Mutations in a nanobody modelled against a sponge death domain-containing protein

The target is a death domain-containing protein from Amphimedon queenslandica.

Target sequence: MADVMIGHAYCNLSINIRDLDDVFEELMSIDYSQWKTLGVLLGLFYHTLGAIDENCRGNVKKCLMECMAAWLQSEDKVREKGGPSWSSLAIALEKIGANDIASNIRTKYCRP

Starting nanobody, numbered sequentially along the chain: EVQLVESGGGLVQAGGSLRLSCVASGIDFNLDLMAWYRQPPGNERDWVATIDGGSTNYADSVKGRFTVSRDNAKNTLYLQMNSLEPEDTATYYCWDAERDIWGQGTLVTVSS

Predicted starting complex, target first:
């Protein structure tokens, strides 16, 4: 009972840049080419993602990492989209068809 | 202000084809990152396809059957849907990532 409630509450708690390694680990099997779409759904401006794209010089894995860092720092409209949390990430992942990853995140952080 | 209007939905038999259009209206429209989503009756809105510059991505369930394209001169995004199945029945929406706006949707019904 207590573990289920703790897991549920953890899912909705704000996470931050210290969680970047955990977030990136959960995303290891994602189609990296979808990093920009994921960023927009999480609340990042298209211009922010364009700057990341330029800095990454076509390295889509690095682009994803920088995108997640910006999200965890609540840049742009991230707060308006629910803020950085495991729940918000799972919702965005479902919206790009990454349902297996979203389900794993929900099981690990959101549901018993 | 930019508005998106989908059209081309309708009733079609399984195995048939439809082409959906999403016409953008407003000043100085930009179609760099756009997507199609669909909402089956009683379900959440699911990702279908994304176009970003010259790159396209598709949900596994539609890959090989659906093609997203655009005509910037006409400010129009297209979704060519072939080999339609009853599970493709949904309201289809287009999405402009930069402006975070959606059209009102067009209903596609695929009968068996």
């Amino acid at each position: 009972m207590a573990d289920v409630m703790i897991g549920h509450a953890y899912c909705n708690l704000s996470i931050n840049i210290r969680d970047l390694d955990d977030v990136f680990e959960e995303l290891m099997s994602i189609d990296y080419s979808q990093w920009k779409t994921l960023g927009v759904l999480l609340g990042l401006f298209y211009h922010t993602l364009g700057a990341i794209d330029e800095n990454c010089r076509g390295n889509v894995k690095k682009c994803l990492m920088e995108c997640m860092a910006a999200w965890l720092q609540s840049e742009d409209k991230v707060r308006e989209k629910g803020g950085p949390s495991w729940s918000s990430l799972a919702i965005a992942l479902e919206k790009i068809g990454a349902n297996d990853i979203a389900s794993n995140i929900r099981t690990k952080y959101c549901r018993p | 202000e930019v508005q998106l209007v989908e059209s081309g939905g309708g009733l079609v038999q399984a195995g048939g084809s439809l082409r959906l259009s999403c016409v953008a209206s407003g000043i100085d429209f930009n179609l760099d990152l756009m997507a199609w989503y669909r909402q089956p009756p009683g379900n959440e809105r699911d990702w279908v396809a994304t176009i970003d510059g010259g790159s396209t991505n598709y949900a596994d369930s539609v890959k090989g059957r659906f093609t997203v394209s655009r005509d910037n001169a006409k400010n129009t995004l297209y979704l060519q849907m072939n080999s339609l199945e009853p599970e493709d029945t949904a309201t289809y929406y287009c999405w402009d990532a930069e402006r975070d706006i959606w059209g009102q949707g067009t209903l596609v019904t695929v009968s068996s």

All structures and binding effects described here are computed predictions, not measurements.

If the starting binder is given D32M, it is predicted to bind the target more strongly. Both the old aspartate and the new methionine, in CDR1, lie against target Y46. A flexible, nonpolar side chain probably suits that aromatic ring better than a carboxylate, which is costly to shield from water. This design becomes the running best.

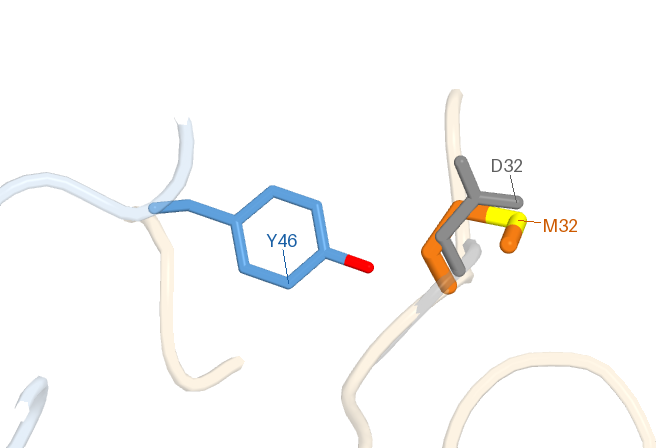
D32M beside target Y46, with the old side chain in gray, the new one in orange and the target in blue. The close-ups each come from a single predicted structure, whose polar contacts are dashed; the description keeps to bonds found in a majority of the models.

With D52V+W95I, the binder is expected to bind far less tightly. Binder D52, in CDR2, forms a salt bridge with target K36 and a hydrogen bond with target Y46, while binder W95, in CDR3, covers target T37, V40 and L41. Valine can make neither polar bond, and isoleucine offers much less surface than tryptophan. No reliable complex emerges, either loss could be responsible, and both mutations are dropped.

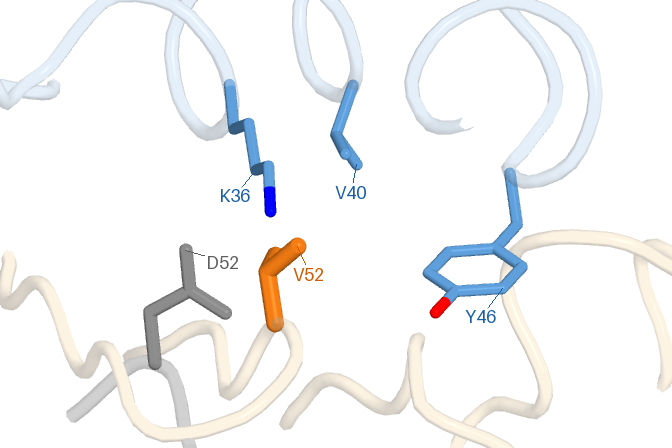
D52V with target K36, V40 and Y46.

In terms of predicted binding, N57G is a step backward from the running best. The CDR2 asparagine hydrogen-bonds to D31 and S33 in a target loop, whereas glycine keeps no lasting contact. Removing the amide that reaches this polar loop is the likely cost, and the asparagine stays.

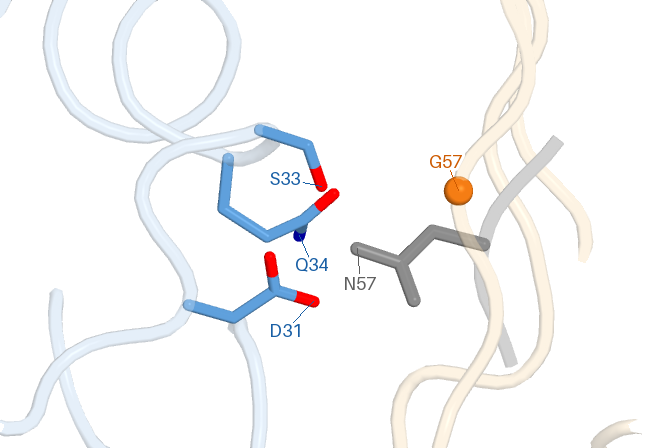
N57G with target D31, S33 and Q34.

If the running best receives L33I+E98T+D100S, it is predicted to bind much more weakly. Binder L33, in CDR1, touches target V40 and Y46. In CDR3, E98 also rests against target Y46, and D100 pairs with target K81. The mutations alter two neighbors of the tyrosine and remove the charge needed for the salt bridge. The binder can no longer be placed with confidence, the causes cannot be separated, and the design is discarded.

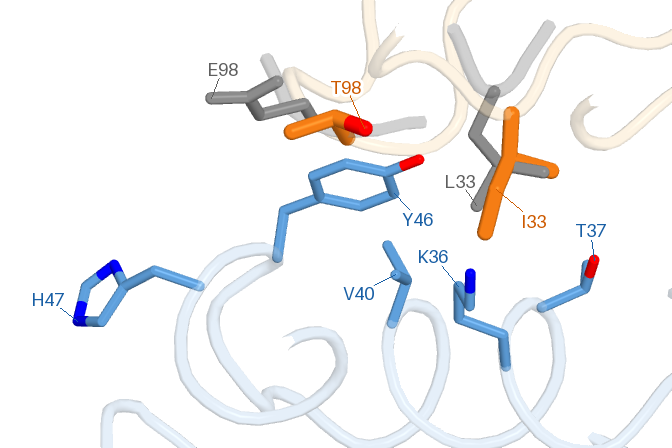
L33I and E98T with target K36, T37, V40, Y46 and H47.

With D52E+W95G, binding is expected to be far weaker. Glutamate preserves the charge that binder D52 presents to target K36, but holds it one carbon farther out. Glycine removes the whole ring system that covered target T37, V40 and L41. The modelled complex becomes uncertain, so keeping the charge is not enough in this pairing, although the missing tryptophan alone might explain that. Neither mutation is kept.

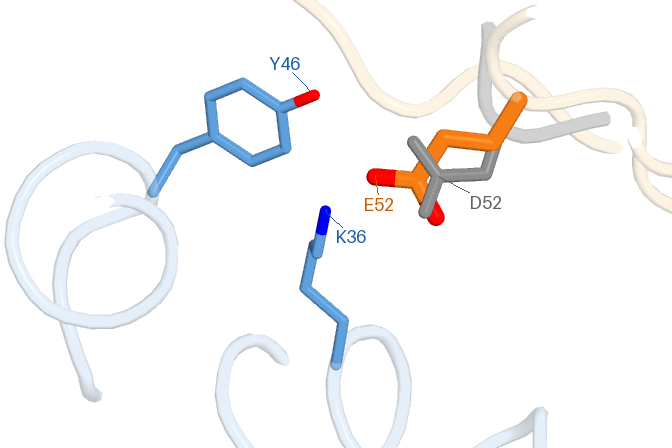
D52E laid onto the earlier design's pose, with target K36 and Y46.

For predicted binding, A97I is an improvement over the running best. The CDR3 alanine only grazes target V40, whereas isoleucine sits against both T37 and V40, plausibly filling spare room along that target helix. Other contacts shift too. Binder framework residue Y37 leaves target K95, lies against target I96, and hydrogen-bonds to the I96 backbone and to target Q34. Binder N57 loses its hydrogen bond to target S33. A97I is carried forward.

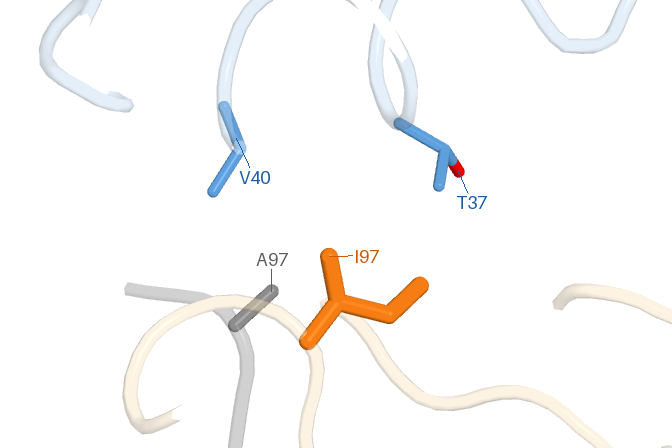
A97I with target T37 and V40.

If L33V is introduced, the binder is predicted to hold the target much less strongly. Leucine at this position now rests against target Y46, and with valine no dependable binding arrangement is found. Valine is still nonpolar, but it is shorter and branches next to the backbone, so it may fail to reach the ring. The leucine is retained.

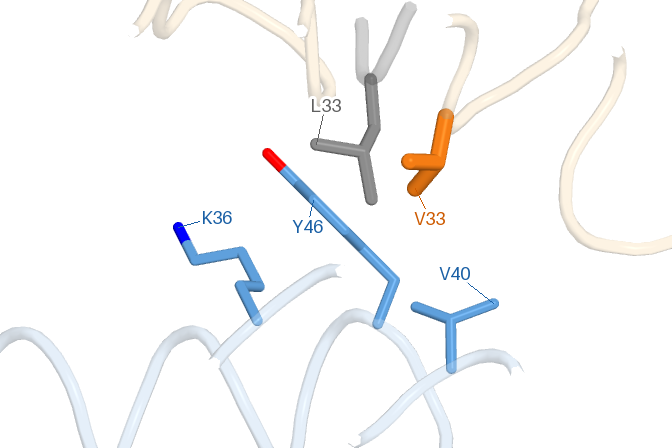
L33V with target K36, V40 and Y46.

With D52W+W95E, the binder is expected to bind far less tightly. Binder D52 lies near the like-charged target D53, but replacing it with a bulky indole also forfeits its bonds to target K36 and Y46. Binder W95, now against target T37, L41 and K95, gives way to a charged residue that probably suits the leucine poorly. The model settles on no convincing complex, and the pair is rejected.

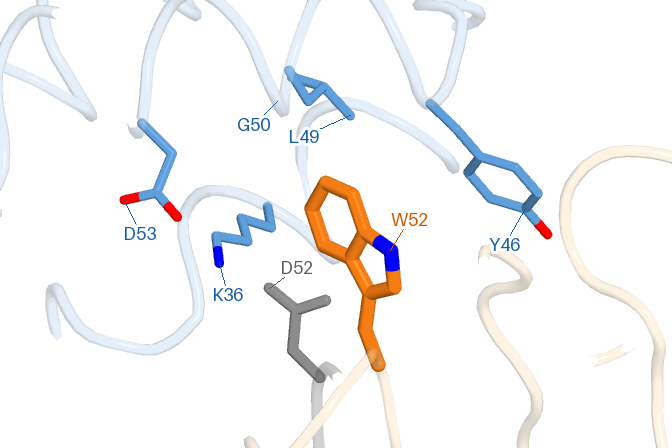
D52W with target K36, Y46, L49, G50 and D53.

In predicted binding, L33Y+Y58N+D100E is a large step backward. Binder Y33 touches target K36, V40 and L49 as well as Y46. Binder Y58, in CDR2, only brushed target D31, and asparagine makes no stable contact. Binder D100 was paired with target K95, while the longer E100 pairs with both K81 and K95 and meets target L41, as binder I97 now does.

Against these gains, binder D52 loses its hydrogen bond and packing with target Y46, and binder W47 leaves target D31. The tyrosine may crowd its neighbors, but no single mutation can be blamed from this design, and none is kept.

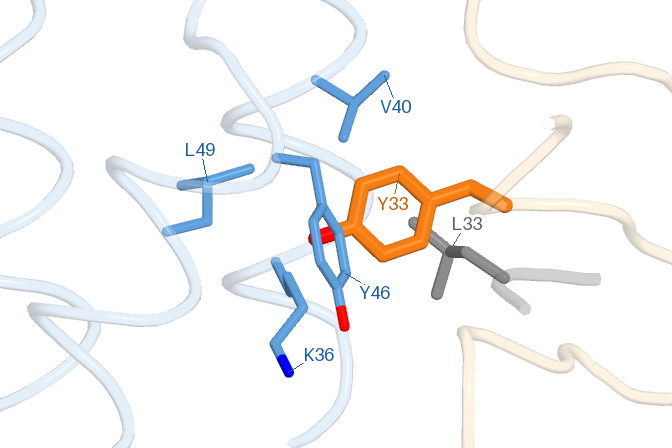
L33Y with target K36, V40, Y46 and L49.

If the binder is changed by D52Y+E98V+D100E, it is predicted to bind far more weakly. Tyrosine cannot reproduce the salt bridge from binder D52 to target K36, and valine shortens the side chain at position 98 that lay against target Y46. D100E conserves the charge facing target K95, making it the mildest change chemically. With no trustworthy complex to inspect, the individual effects remain unknown, and the running best stands.

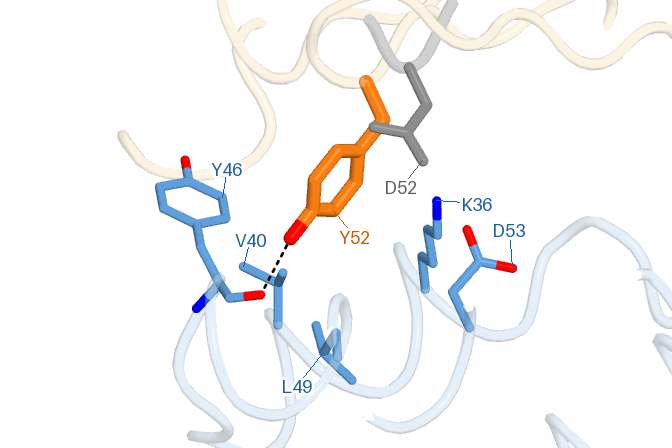
D52Y with target K36, V40, Y46, L49 and D53.

With F29S, the binder is expected to bind about as tightly as before. Neither residue at this CDR1 position makes a persistent contact with the target, which probably explains why so large a change in size is tolerated. Binder W47 loses its contact with target D31 at no evident cost. The running best is unchanged.

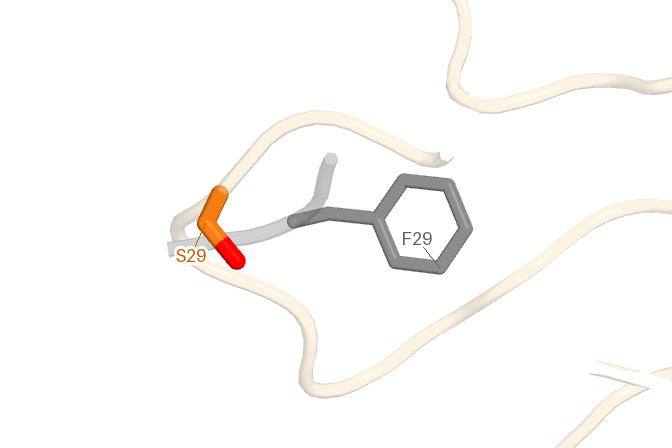
F29S, with no target residue close enough to be drawn.

As far as binding is predicted, L33G+D52E+E98M falls far behind the running best. All three original binder residues touch target Y46. Glycine removes one side chain, glutamate lengthens the one that supplies a hydrogen bond, and methionine takes the charge off the third. No reliable pose results, perhaps because the tyrosine's surroundings are disturbed from several sides at once. The design is set aside.

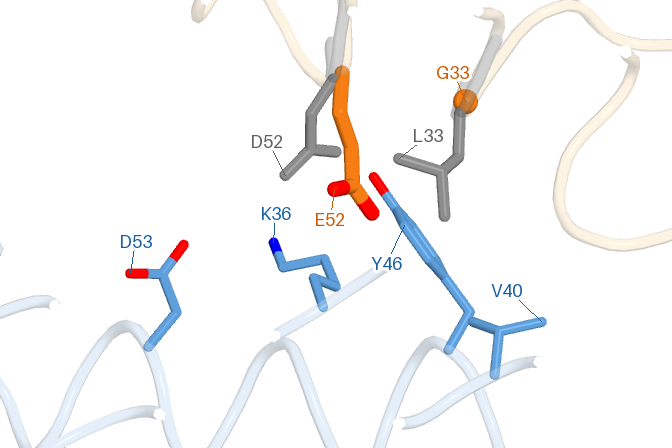
D52E and L33G laid onto the earlier design's pose, with target K36, V40, Y46 and D53.

If F29S+G54S+S55R is applied, the binder is predicted to bind more strongly. Binder positions 29 and 54 have no steady contact with the target before or after. At position 55 in CDR2, serine likewise made none, but the long, positive arginine forms a salt bridge with target D53. That bridge is the most plausible source of the gain, since F29S alone changed little, though G54S could contribute through loop shape. All three mutations enter the running best.

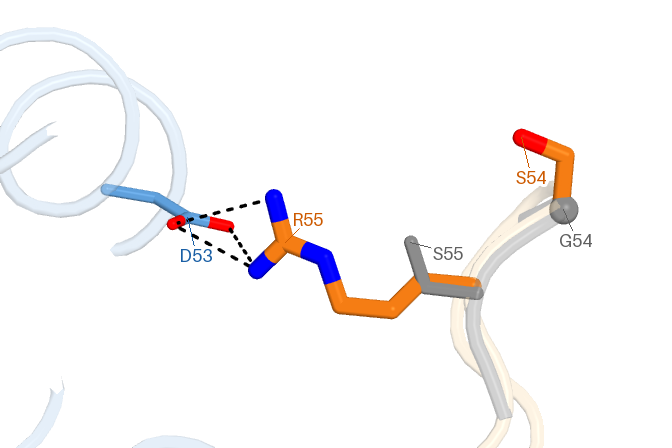
S55R and G54S with target D53.

With N57Q, the binder is expected to bind less tightly. Asparagine and glutamine both lie against target S33, so the contacts do not explain the decline. Since glycine also fared worse, the site may prefer an amide of asparagine's length. N57 is kept.

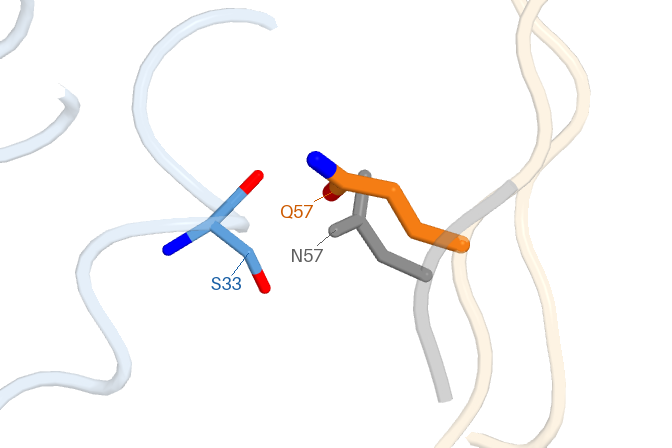
N57Q with target S33.

In terms of modelled binding, D52G is a major step backward from the running best. Glycine gives up the salt bridge to target K36, the hydrogen bond to target Y46 and the packing against both, and the binder no longer docks convincingly. This is the first change to binder D52 on its own. It suggests that these interactions outweigh any repulsion from target D53, although added loop flexibility may also matter. The aspartate remains.

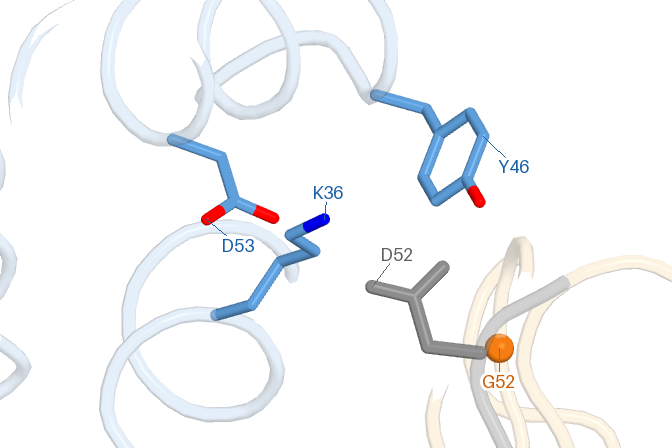
D52G laid onto the earlier design's pose, with target K36, Y46 and D53.

If L33Y is made alone, the binder is predicted to bind much less strongly. Leucine touched only target Y46, while tyrosine adds target K36, T37 and V40 and hydrogen-bonds to T37, including its backbone. Meanwhile, binder M32 loses target Y46 and binder N57 loses target S33. The extra contacts do not account for the outcome. One possibility is that accommodating the hydroxyl pushes the binder out of its preferred seating. The mutation is dropped.

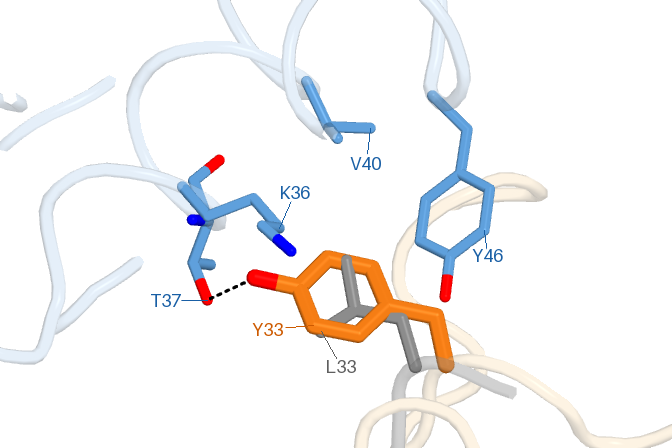
L33Y with target K36, T37, V40 and Y46.

With R55P, binding is expected to be far weaker. Proline has no lasting target contact, so the salt bridge to target D53 disappears, and binder D52 also loses its hydrogen bond to target Y46. The result supports a role for the arginine, but proline restricts the backbone and may distort CDR2 as well. R55 stays in the running best.

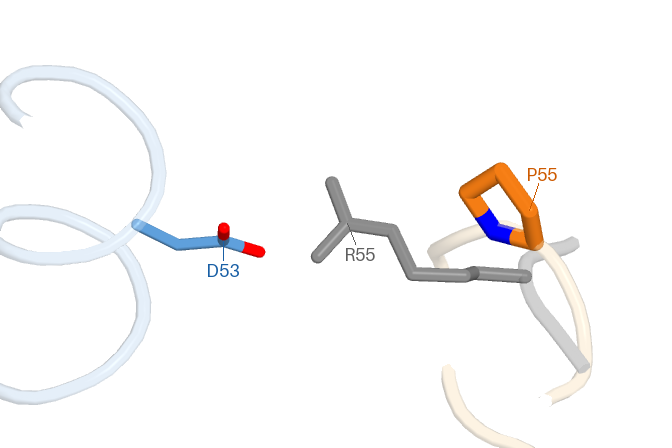
R55P with target D53.

For predicted binding, L33F+D100E is an improvement over the running best. Binder F33 extends leucine's contact with target Y46 to K36, T37 and V40. Binder E100 keeps the salt bridge to target K95, adds one to K81 and touches L41, while binder M32 slips away from target Y46. Phenylalanine reaches the same residues as tyrosine did in the L33Y design, perhaps fitting better because it has no hydroxyl to accommodate. Neither mutation is tested alone, so the gain belongs to the pair, and both are carried forward.

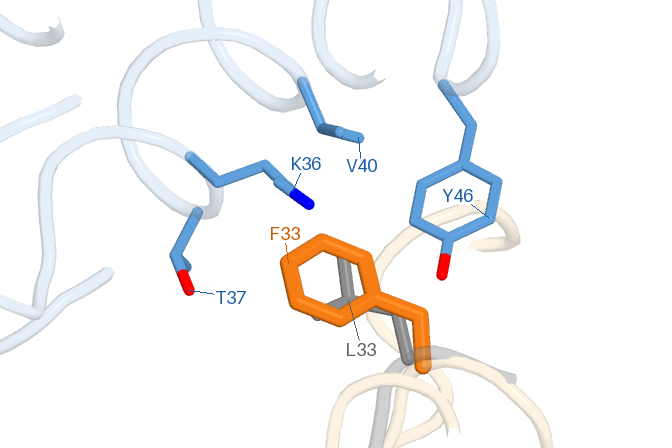
L33F with target K36, T37, V40 and Y46.

If the binder then takes M32L+F33I+I97L, it is predicted to bind far less strongly. Binder L32 rests on target Y46, which methionine now only skims, and I33 touches the same target residues as phenylalanine. Binder L97 keeps target T37 but trades V40 for L41. In the framework, Y37 shifts from target I96 back to K95, W47 picks up target I96, and E44 loses a hydrogen bond to target N99. The side chains remain nonpolar, so a poorer shape match is a reasonable inference, though it cannot be assigned to one position. None of the three is kept.

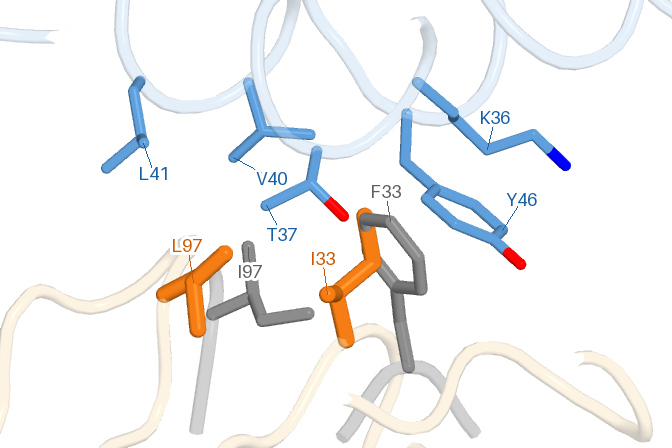
F33I and I97L with target K36, T37, V40, L41 and Y46.

The best design overall carries F29S+D32M+L33F+G54S+S55R+A97I+D100E. It is predicted to bind far more strongly than the starting nanobody, and its interface is modelled with confidence.

Final sequence: EVQLVESGGGLVQAGGSLRLSCVASGIDSNLMFMAWYRQPPGNERDWVATIDGSRTNYADSVKGRFTVSRDNAKNTLYLQMNSLEPEDTATYYCWDIEREIWGQGTLVTVSS

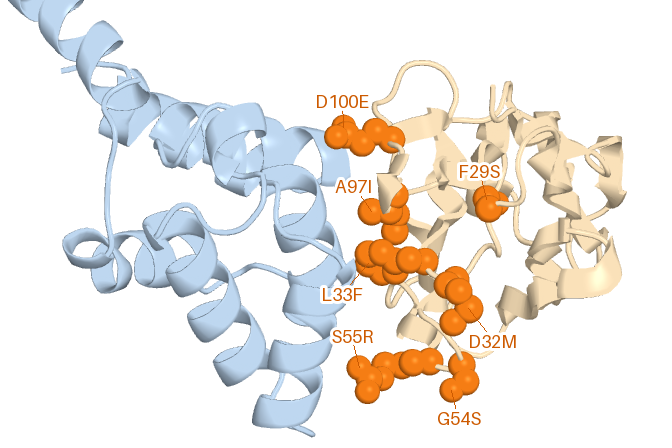
The final complex, with the target in pale blue, the binder in pale orange and the side chains that differ from the start as orange spheres.

The predictions favor a binder that covers target T37, V40, L41 and Y46 with closely fitting nonpolar side chains. Binder F33, W95 and I97 provide this cover, and E98 also lies against the tyrosine. Methionine is favored over aspartate at binder position 32, although its contact with target Y46 fades by the end.

Around this patch, the predictions favor complementary charges: a short acid at binder position 52 for target K36 and the hydroxyl of Y46, arginine at 55 for target D53, and an acid at 100, glutamate in the best design, for target K81 and K95. Asparagine is preferred at binder position 57, beside target S33. The unmutated framework residues Y37, E44 and W47 complete the modelled interface at target I96, N99 and Q34, respectively.

The predictions disfavor valine or tyrosine at binder position 33, glycine at 52, proline at 55, and glycine or glutamine at 57. Every design replacing D52, W95 or E98 fares much worse, though the latter two are only changed alongside other residues. Additional contacts are not sufficient for stronger predicted binding, and seem to help most when the bonds of binder D52 and the fit of the nonpolar patch are preserved.